An antibody binding this site on the SRPBCC domain-containing protein from Streptomyces faces a mixed chemical problem. The helices carry many glutamates, which are costly to bury without polar partners, interspersed with hydrophobic side chains, while the neighboring loops are rich in proline and glycine. All structures here are computed, and every gain, loss or tie is likewise an estimate, not a measurement.

Target sequence: MPEDTLQPHGFTVHRTYPATTQEVFDAFLAVYGPQPEEWVLESQLDLRPGGRWWLRFAPPGVEPFTEDRRLTVVDPPGLLRYTARIDAPGNPAYETDVTLELTATPDGQTRLALTQTGFPDSELARIFEENWPGVLELAAQRLA

Starting antibody Fv: VH: QVQLVQSGAEVKKPGESVKVSCKASGYTFNTNISHWVRQAPGQGLEWMGWISMVSGNPQYNEKFKGRVTITADKSTSTAYMELSSLRSEDTAVYYCARGFMYFDYWGQGTTVTVSS VL: DIQMTQSPSSLSASVGDRVTITCKASQNVYLFLAWYQQKPGKAPKLLISSASFLKSGVPSRFSGSGSGTDFTLTISSLQPEDFATYFCQQVFSYPLTFGQGTKVEIK

Computed backbone of the complex, before any changes:
């Protein structure tokens, strides 16, 4: 069917945090520095619309790869949007769109929704979908 | 669909070396890292190291004290693991595995028996 | 090195039983944990990544939970093909390490 061949590959992951939206927003950014995990080899962030967020990663079982992110919307505490150009060995570089949405709940918690789209195939999308929860857990531990 | 096919069983004497091959057929993005894992009889799984099928750069478990060498032939999508100075404790099934962070694809295993 | 300790080492169960296997890490591994199934004479098979992410083609009776240092694999209704050894694995830091395994046997 034509519609199937035109749909971009992507996903949304969700998480609820026992913290305010501003605290969650700050924790999400803090995962990447100033005291990141050993496998965050490079992290540079210019937090403004049009700013760059350069990252180089080497998690265990993964050859070093980069994400060159360009911030398109910076509206703390509730919204962050950026493009992410992913350049990993053995694959042509590709660009995805990421949207982070944070919504306060009536009981004082925060719902996070992270959507990433534009993957060239479903297996690449699946890899990121499987691994985003780990990044979101790193953020959660910073809130505790 | 990705399949990993390993070389056949080996019987060795202490002090010898063994070299096990692992050829991949099929391709996905997460087959660029080739891991080696061993399992002694009745025991658990032990990670030995990995190699990039793209760069040829290896990463080793320090436990093997330089006895293991992992290499790659990119043109045939084949990884190799060589274990030198074999001891009876090295008797195990040796697996290759591939994946991104997690081990999605496994070879059938190669039994290496070290006996005097 | 991060030590992964499974409980129990073995168990006997009947078809239809609910089976729970635990895995403890000696250090925080957050969600960077996998579960594998291994049948006699065969290679391990990845069931769950990122503590709870069920791999394609794995039956929904399998589930994973936990974070940090304490993790659980649950089989809600054991089937004949589920008699196997189960391993957890952390992928948070080098060296990558596995639990010692839990053998699930027919009662």
């Amino acid at each position: 069917m034509p519609e199937d061949t035109l749909q971009p590959h992507g996903f949304t992951v969700h998480r609820t945090y026992p913290a305010t939206t501003q605290e969650v927003f700050d924790a999400f950014l803090a995962v990447y520095g100033p005291q990141p995990e050993e496998w965050v080899l490079e992290s540079q962030l210019d937090l403004r619309p049009g700013g760059r967020w350069w990252l180089r990663f080497a998690p265990p079982g993964v050859e070093p790869f980069t994400e060159d992110r360009r911030l398109t919307v910076v509206d703390p505490p509730g919204l962050l949007r950026y493009t992410a150009r992913i350049d990993a060995p053995g694959n042509p570089a590709y660009e995805t769109d990421v949207t982070l949405e944070l919504t306060a709940t009536p009981d004082g918690q925060t719902r996070l929704a992270l959507t990433q789209t534009g993957f060239p195939d479903s297996e690449l999308a699946r890899i990121f979908e499987e691994n985003w929860p780990g990044v979101l857990e790193l953020a959660a531990q910073r809130l505790a | 669909q990705v399949q990993l096919v390993q070389s056949g069983a080996e019987v060795k004497k202490p002090g010898e070396s063994v070299k096990v091959s692992c050829k991949a057929s099929g391709y996905t993005f997460n087959t660029n890292i080739s891991h080696w894992v061993r399992q002694a009889p009745g025991q658990g799984l032990e990670w030995m190291g990995w190699i990039s099928m793209v760069s040829g750069n290896p990463q080793y478990n320090e436990k093997f004290k330089g006895r293991v060498t992992i290499t790659a032939d990119k043109s045939t999508s084949t990884a190799y693991m060589e274990l030198s100075s074999l001891r009876s404790e090295d008797t195990a099934v040796y697996y290759c595995a591939r994946g991104f962070m997690y081990f999605d694809y496994w070879g059938q295993g190669t039994t290496v028996t070290v006996s005097s | 090195d991060i030590q992964m300790t499974q409980s129990p080492s073995s168990l006997s169960a009947s078809v239809g039983d609910r089976v729970t296997i635990t895995c403890k890490a000696s250090q925080n591994v957050y969600l960077f944990l996998a579960w594998y199934q291994q049948k006699p004479g065969k290679a391990p098979k990845l069931l769950i990544s990122s503590a709870s992410f069920l791999k394609s083609g794995v039956p929904s009776r399998f589930s994973g939970s936990g974070s940090g240092t304490d993790f659980t694999l649950t089989i809600s209704s054991l089937q004949p093909e589920d008699f196997a050894t189960y391993f957890c694995q952390q992928v948070f830091s080098y060296p990558l390490t596995f639990g010692q395994g839990t053998k699930v046997e027919i009662k």

Numbering runs sequentially along each chain. Antibody residues are labeled heavy-chain or light-chain, and unlabeled residues are the target's. The starting design is the first running best.

In step 1, heavy-chain N30D+H35S with light-chain N28H+S50N ranks far worse. Light-chain S50 in CDR-L2 hydrogen-bonds to the E130 backbone in the starting design, while the other three residues only graze I127, G61 and Q141, respectively. The variant cannot be placed reliably, so its contacts are unknown and no single substitution can be blamed.

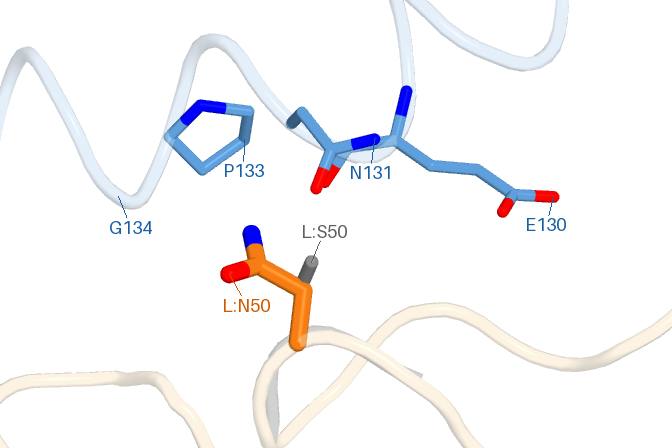
Light-chain S50N, laid onto the earlier pose near E130, N131, P133 and G134, with the old side chain gray, the new one orange and target residues blue. Only one of the repeated predictions is pictured each time, with dashes for its possible hydrogen bonds; only those that persist from model to model count as bonds in the text.

Step 2, light-chain F53R, is disfavored by the calculation. The CDR-L2 phenylalanine lies against R126, E129 and E130, whereas arginine touches only E130 and forms no salt bridge. Heavy-chain T28 also loses its hydrogen bond to E123. The new charge apparently fails to repay the lost contacts in this setting.

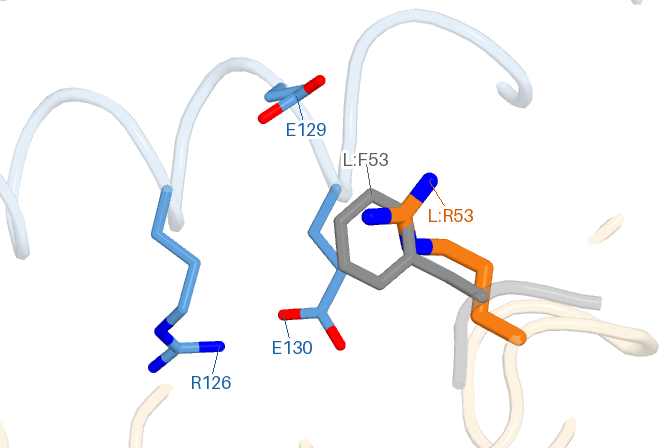
Light-chain F53R beside R126, E129 and E130.

With heavy-chain Y102K in step 3, predicted binding is weaker. The CDR-H3 tyrosine merely brushes N131. Lysine forms a salt bridge with E130, but light-chain K55 loses its own, suggesting that one ion pair simply displaces another.

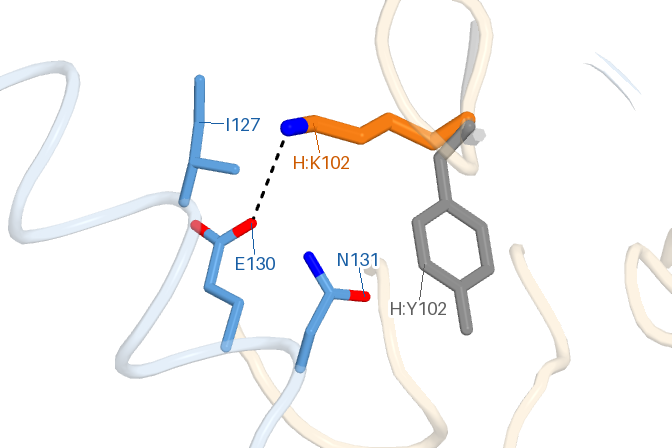
Heavy-chain Y102K near I127, E130 and N131.

Step 4 makes light-chain L31Y, and predicted affinity decreases sharply. Both side chains meet P133, G134 and E137 from CDR-L1, so the contacts do not explain the drop. The larger ring may fit poorly against the helix.

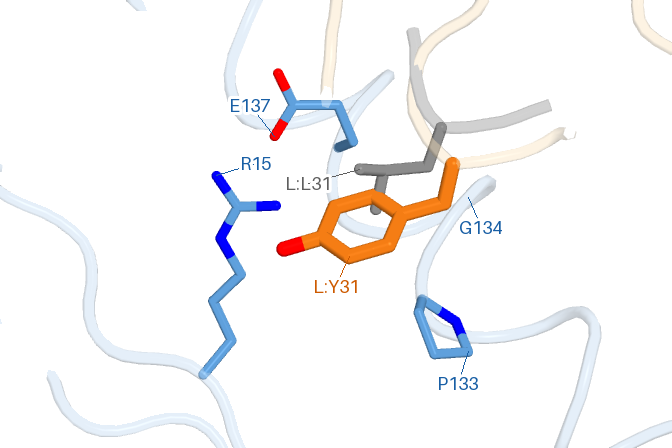
Light-chain L31Y against P133, G134 and E137.

Step 5 pairs heavy-chain Y102F with light-chain F32W and ranks better. In CDR-L1, tryptophan keeps phenylalanine's contacts with G134 and L138, adds W39 and V135, and hydrogen-bonds to N131. An indole suits such a patch, offering a broad hydrophobic face and a donor. Heavy-chain F102 only skims E130 and N131, so the tryptophan is the likelier contributor, though neither is tested alone. Both enter the running best.

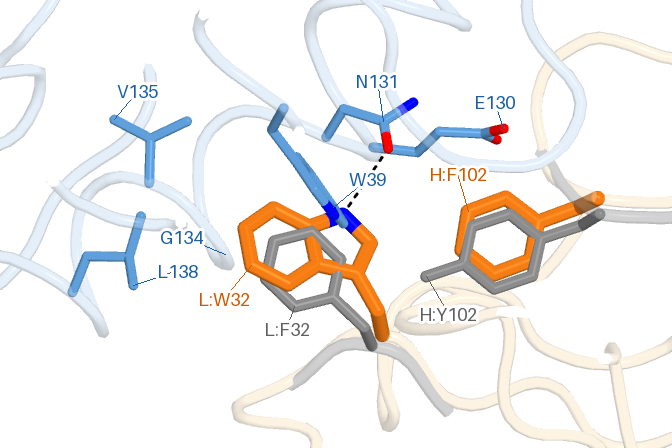
Light-chain F32W and heavy-chain Y102F with W39, E130, N131, G134, V135 and L138.

In step 6, heavy-chain F29Y+N30S with light-chain F53R+Y94E is favored by the calculation. In CDR-H1, heavy-chain Y29 keeps N91 and L124, trading several other contacts for A88. Heavy-chain S30 replaces a contact with I127 by side-chain and backbone hydrogen bonds to E123, and heavy-chain T28 regains its bond to that glutamate. Light-chain R53 now forms salt bridges with E129 and E130, unlike in step 2, while light-chain E94 preserves the contact with P60 and the bond to the G61 backbone. Better pairing of the glutamates plausibly helps, but credit cannot be divided. All four are carried forward.

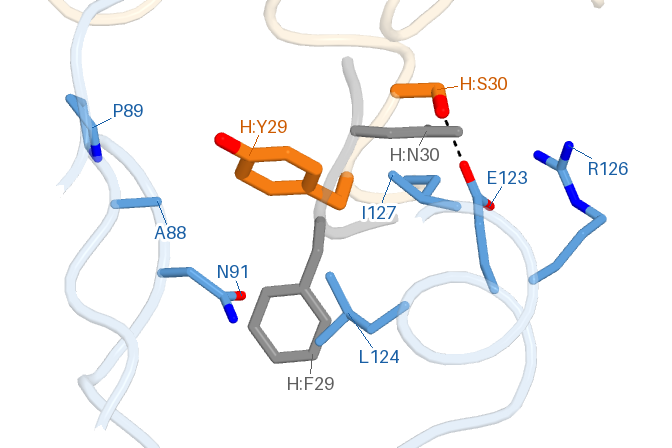
Heavy-chain F29Y+N30S near A88, N91, E123, L124 and I127.

Step 7 combines heavy-chain Y29V+S30D+F102Y with light-chain F92L, and predicted binding is much weaker. Heavy-chain V29 no longer reaches A88 or N91. Heavy-chain D30 gains a salt bridge with R126 but puts negative charge beside E123, where serine made hydrogen bonds. Heavy-chain Y102 loosens contact with E130, and light-chain L92 gives up the phenylalanine's hold on E37 and W39. Any of these could contribute.

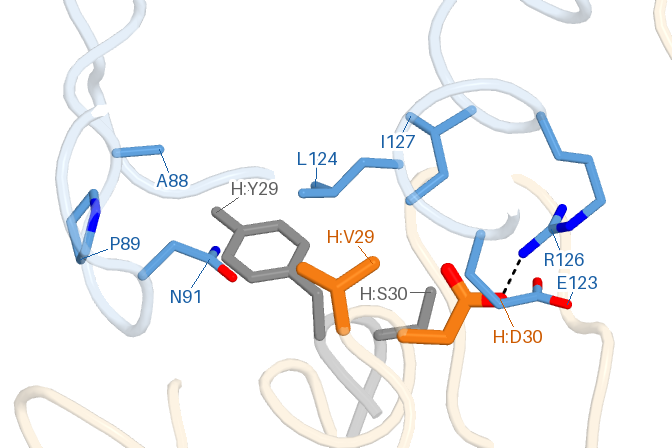
Heavy-chain Y29V+S30D near A88, N91, E123, L124 and R126.

Heavy-chain S55T+D104H, in step 8, leaves predicted affinity about the same. Threonine retains the CDR-H2 hydrogen bond to E63. The aspartate had paired with R126 while sitting uncomfortably near E130; histidine hydrogen-bonds to both, but light-chain K55 loses its salt bridge with E130. Gains and losses may cancel, and the running best stands.

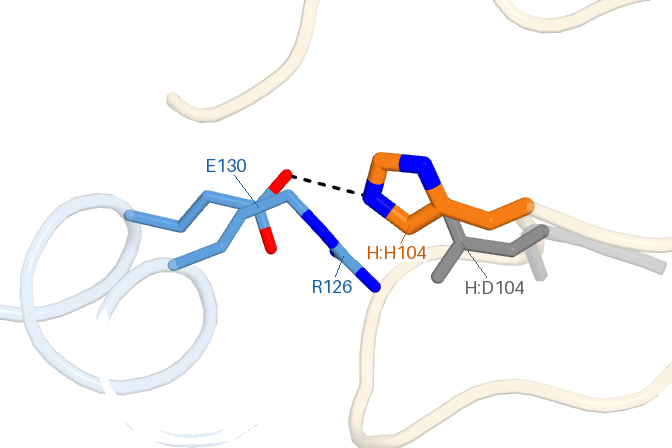
Heavy-chain D104H with R126 and E130.

For step 9, heavy-chain D104E with light-chain L31A+S50Y+L96Y is strongly disfavored, and no dependable pose emerges. The substitutions alter the residue paired with R126, shrink the leucine on P133 and E137, enlarge the serine bonded to the E130 backbone, and add bulk near P60. As in step 1, crowding at light-chain position 50 is possible but unproven.

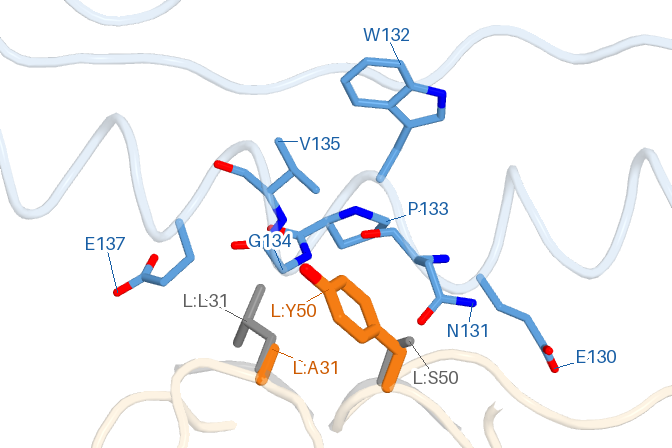
Light-chain S50Y+L31A, laid onto the earlier pose near E130, P133, G134 and E137.

Step 10 makes light-chain Y30A, and predicted affinity increases. Alanine still touches E137 and L138 but no longer Q141, and light-chain W32 loses contact with W39. These losses do not explain a gain; perhaps removing the ring lets CDR-L1 settle more comfortably on the helix. The alanine joins the running best.

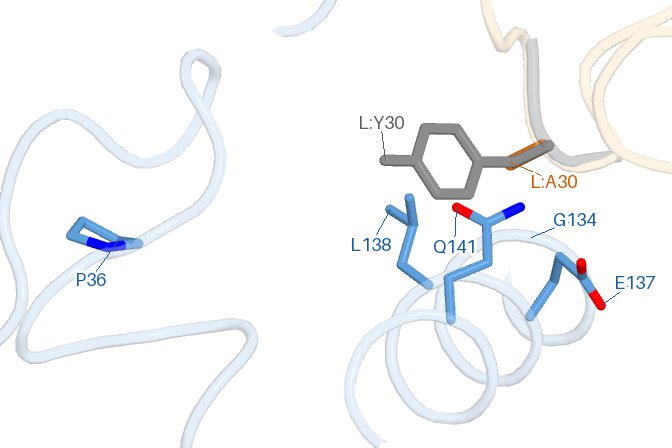
Light-chain Y30A beside E137, L138 and Q141.

In step 11, heavy-chain S30N with light-chain A30F ranks much worse. The asparagine keeps a side-chain hydrogen bond to E123 and touches I127, but the backbone bond disappears. The phenylalanine restores contact with Q141. The result fits a preference for small residues at these positions, without separating the two.

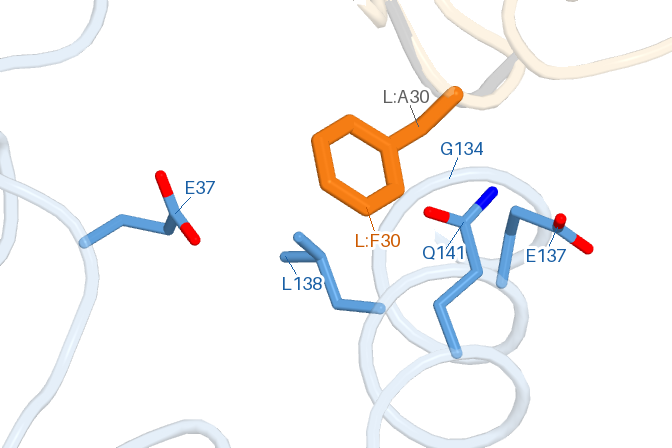
Light-chain A30F beside E137, L138 and Q141.

Step 12 applies heavy-chain Y29F+S30N with light-chain A30Y+R53F, and predicted binding is far weaker. All four restore starting residues. Heavy-chain F29 retains only L124, losing N91, I127 and the hydrogen bond that tyrosine makes to the P89 backbone in the running best. Heavy-chain N30 turns from E123 toward N91 and Y94. Light-chain Y30 reaches Q141 again, and light-chain F53 touches R126 but cannot form a salt bridge with E129. Only the light-chain tyrosine's cost has separate support, from step 10.

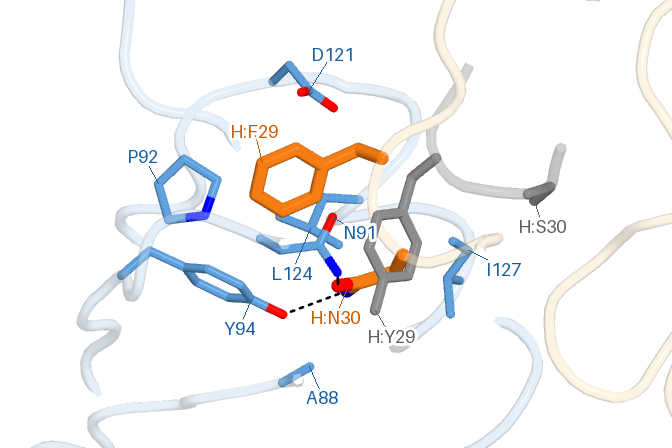
Heavy-chain Y29F+S30N near N91, Y94, L124 and I127.

Light-chain E94A, in step 13, ranks about level and is not kept. This CDR-L3 position loses its hydrogen bond to the G61 backbone and most of its contact with P60, which light-chain L96 picks up. The glutamate therefore seems dispensable.

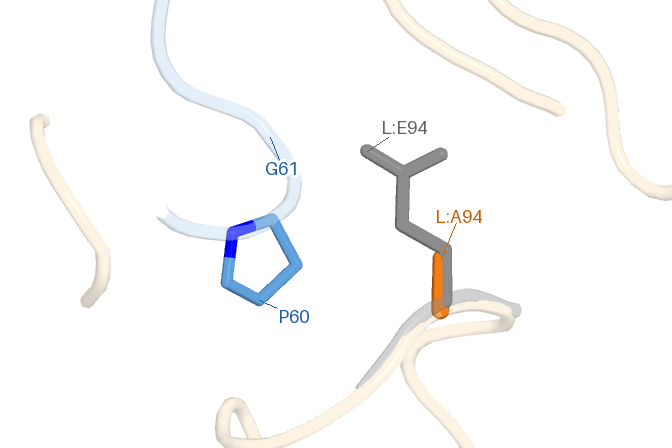
Light-chain E94A beside P60 and G61.

With heavy-chain W50E in step 14, predicted affinity decreases steeply. The CDR-H2 tryptophan covers G61, V62 and E63, while glutamate makes no lasting contact with the target. Losing that broad surface probably accounts for the drop, and negative charge is a poor match for a loop bearing E63.

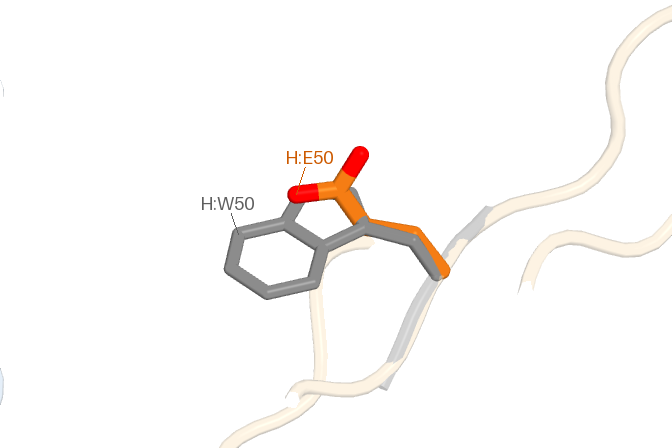
Heavy-chain W50E, with the old binder laid onto the new pose and no target residue close enough to draw.

Step 15, light-chain R53Y, makes little difference to predicted binding, so arginine stays. Tyrosine exchanges the salt bridge with E129 for a hydrogen bond and lies against R126, E129 and E130. Positive charge appears optional here.

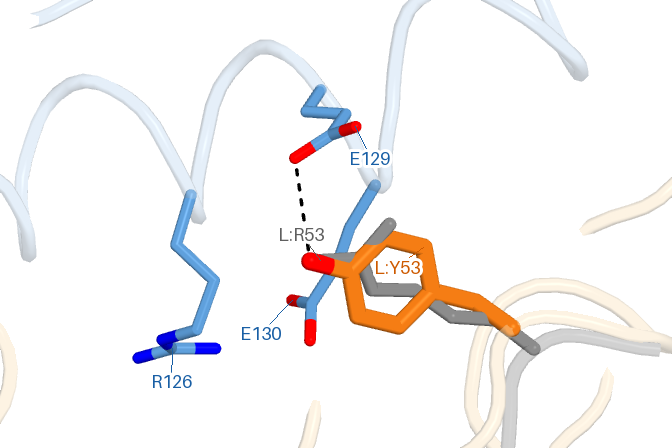
Light-chain R53Y with R126, E129 and E130.

In step 16, heavy-chain F100L with light-chain V91L is neither favored nor disfavored. Heavy-chain L100 spans V62 and I127 from CDR-H3 as phenylalanine did, suggesting that hydrophobicity matters more than aromaticity. Light-chain position 91 stays at the fringe of P60. Neither substitution is kept.

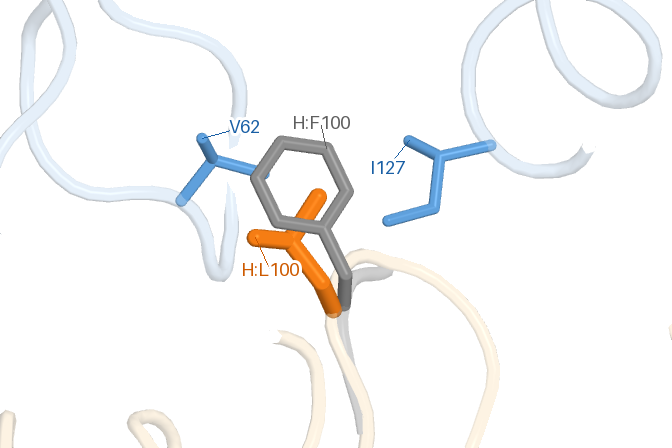
Heavy-chain F100L with V62 and I127.

The overall best is the design from step 10, carrying heavy-chain F29Y+N30S+Y102F and light-chain Y30A+F32W+F53R+Y94E. It ranks far better than the start, and its interface is predicted with confidence.

Final antibody Fv: VH: QVQLVQSGAEVKKPGESVKVSCKASGYTYSTNISHWVRQAPGQGLEWMGWISMVSGNPQYNEKFKGRVTITADKSTSTAYMELSSLRSEDTAVYYCARGFMFFDYWGQGTTVTVSS VL: DIQMTQSPSSLSASVGDRVTITCKASQNVALWLAWYQQKPGKAPKLLISSASRLKSGVPSRFSGSGSGTDFTLTISSLQPEDFATYFCQQVFSEPLTFGQGTKVEIK

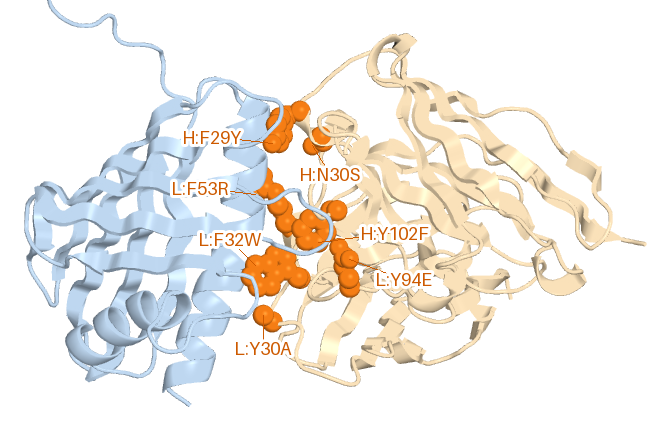
The final complex, with the target pale blue, the binder pale orange and side chains that differ from the start as orange spheres.

The predictions favor hydrophobic coverage combined with polar partners for the target's glutamates. Single substitutions give the clearest guidance: keep heavy-chain W50 over G61, V62 and E63, light-chain L31 against P133 and G134, and a small residue at light-chain position 30 beside E137 and L138. Grouped substitutions support light-chain W32 for its packing and its bond to N131, heavy-chain Y29 by P89 and L124, and heavy-chain S30 as a donor to E123. The modelled interface also pairs heavy-chain S52 and S55 with E63, and light-chain S49, S50 and K55 with E130.

There is latitude at light-chain position 53 (arginine or tyrosine), light-chain position 94 (glutamate or alanine) and apparently heavy-chain position 100 (phenylalanine or leucine). The calculation argues against tyrosine at light-chain positions 30 and 31, glutamate at heavy-chain position 50, and a lysine at heavy-chain position 102 competing for E130. More tentatively, it disfavors an acid beside E123 and anything larger than serine at light-chain position 50.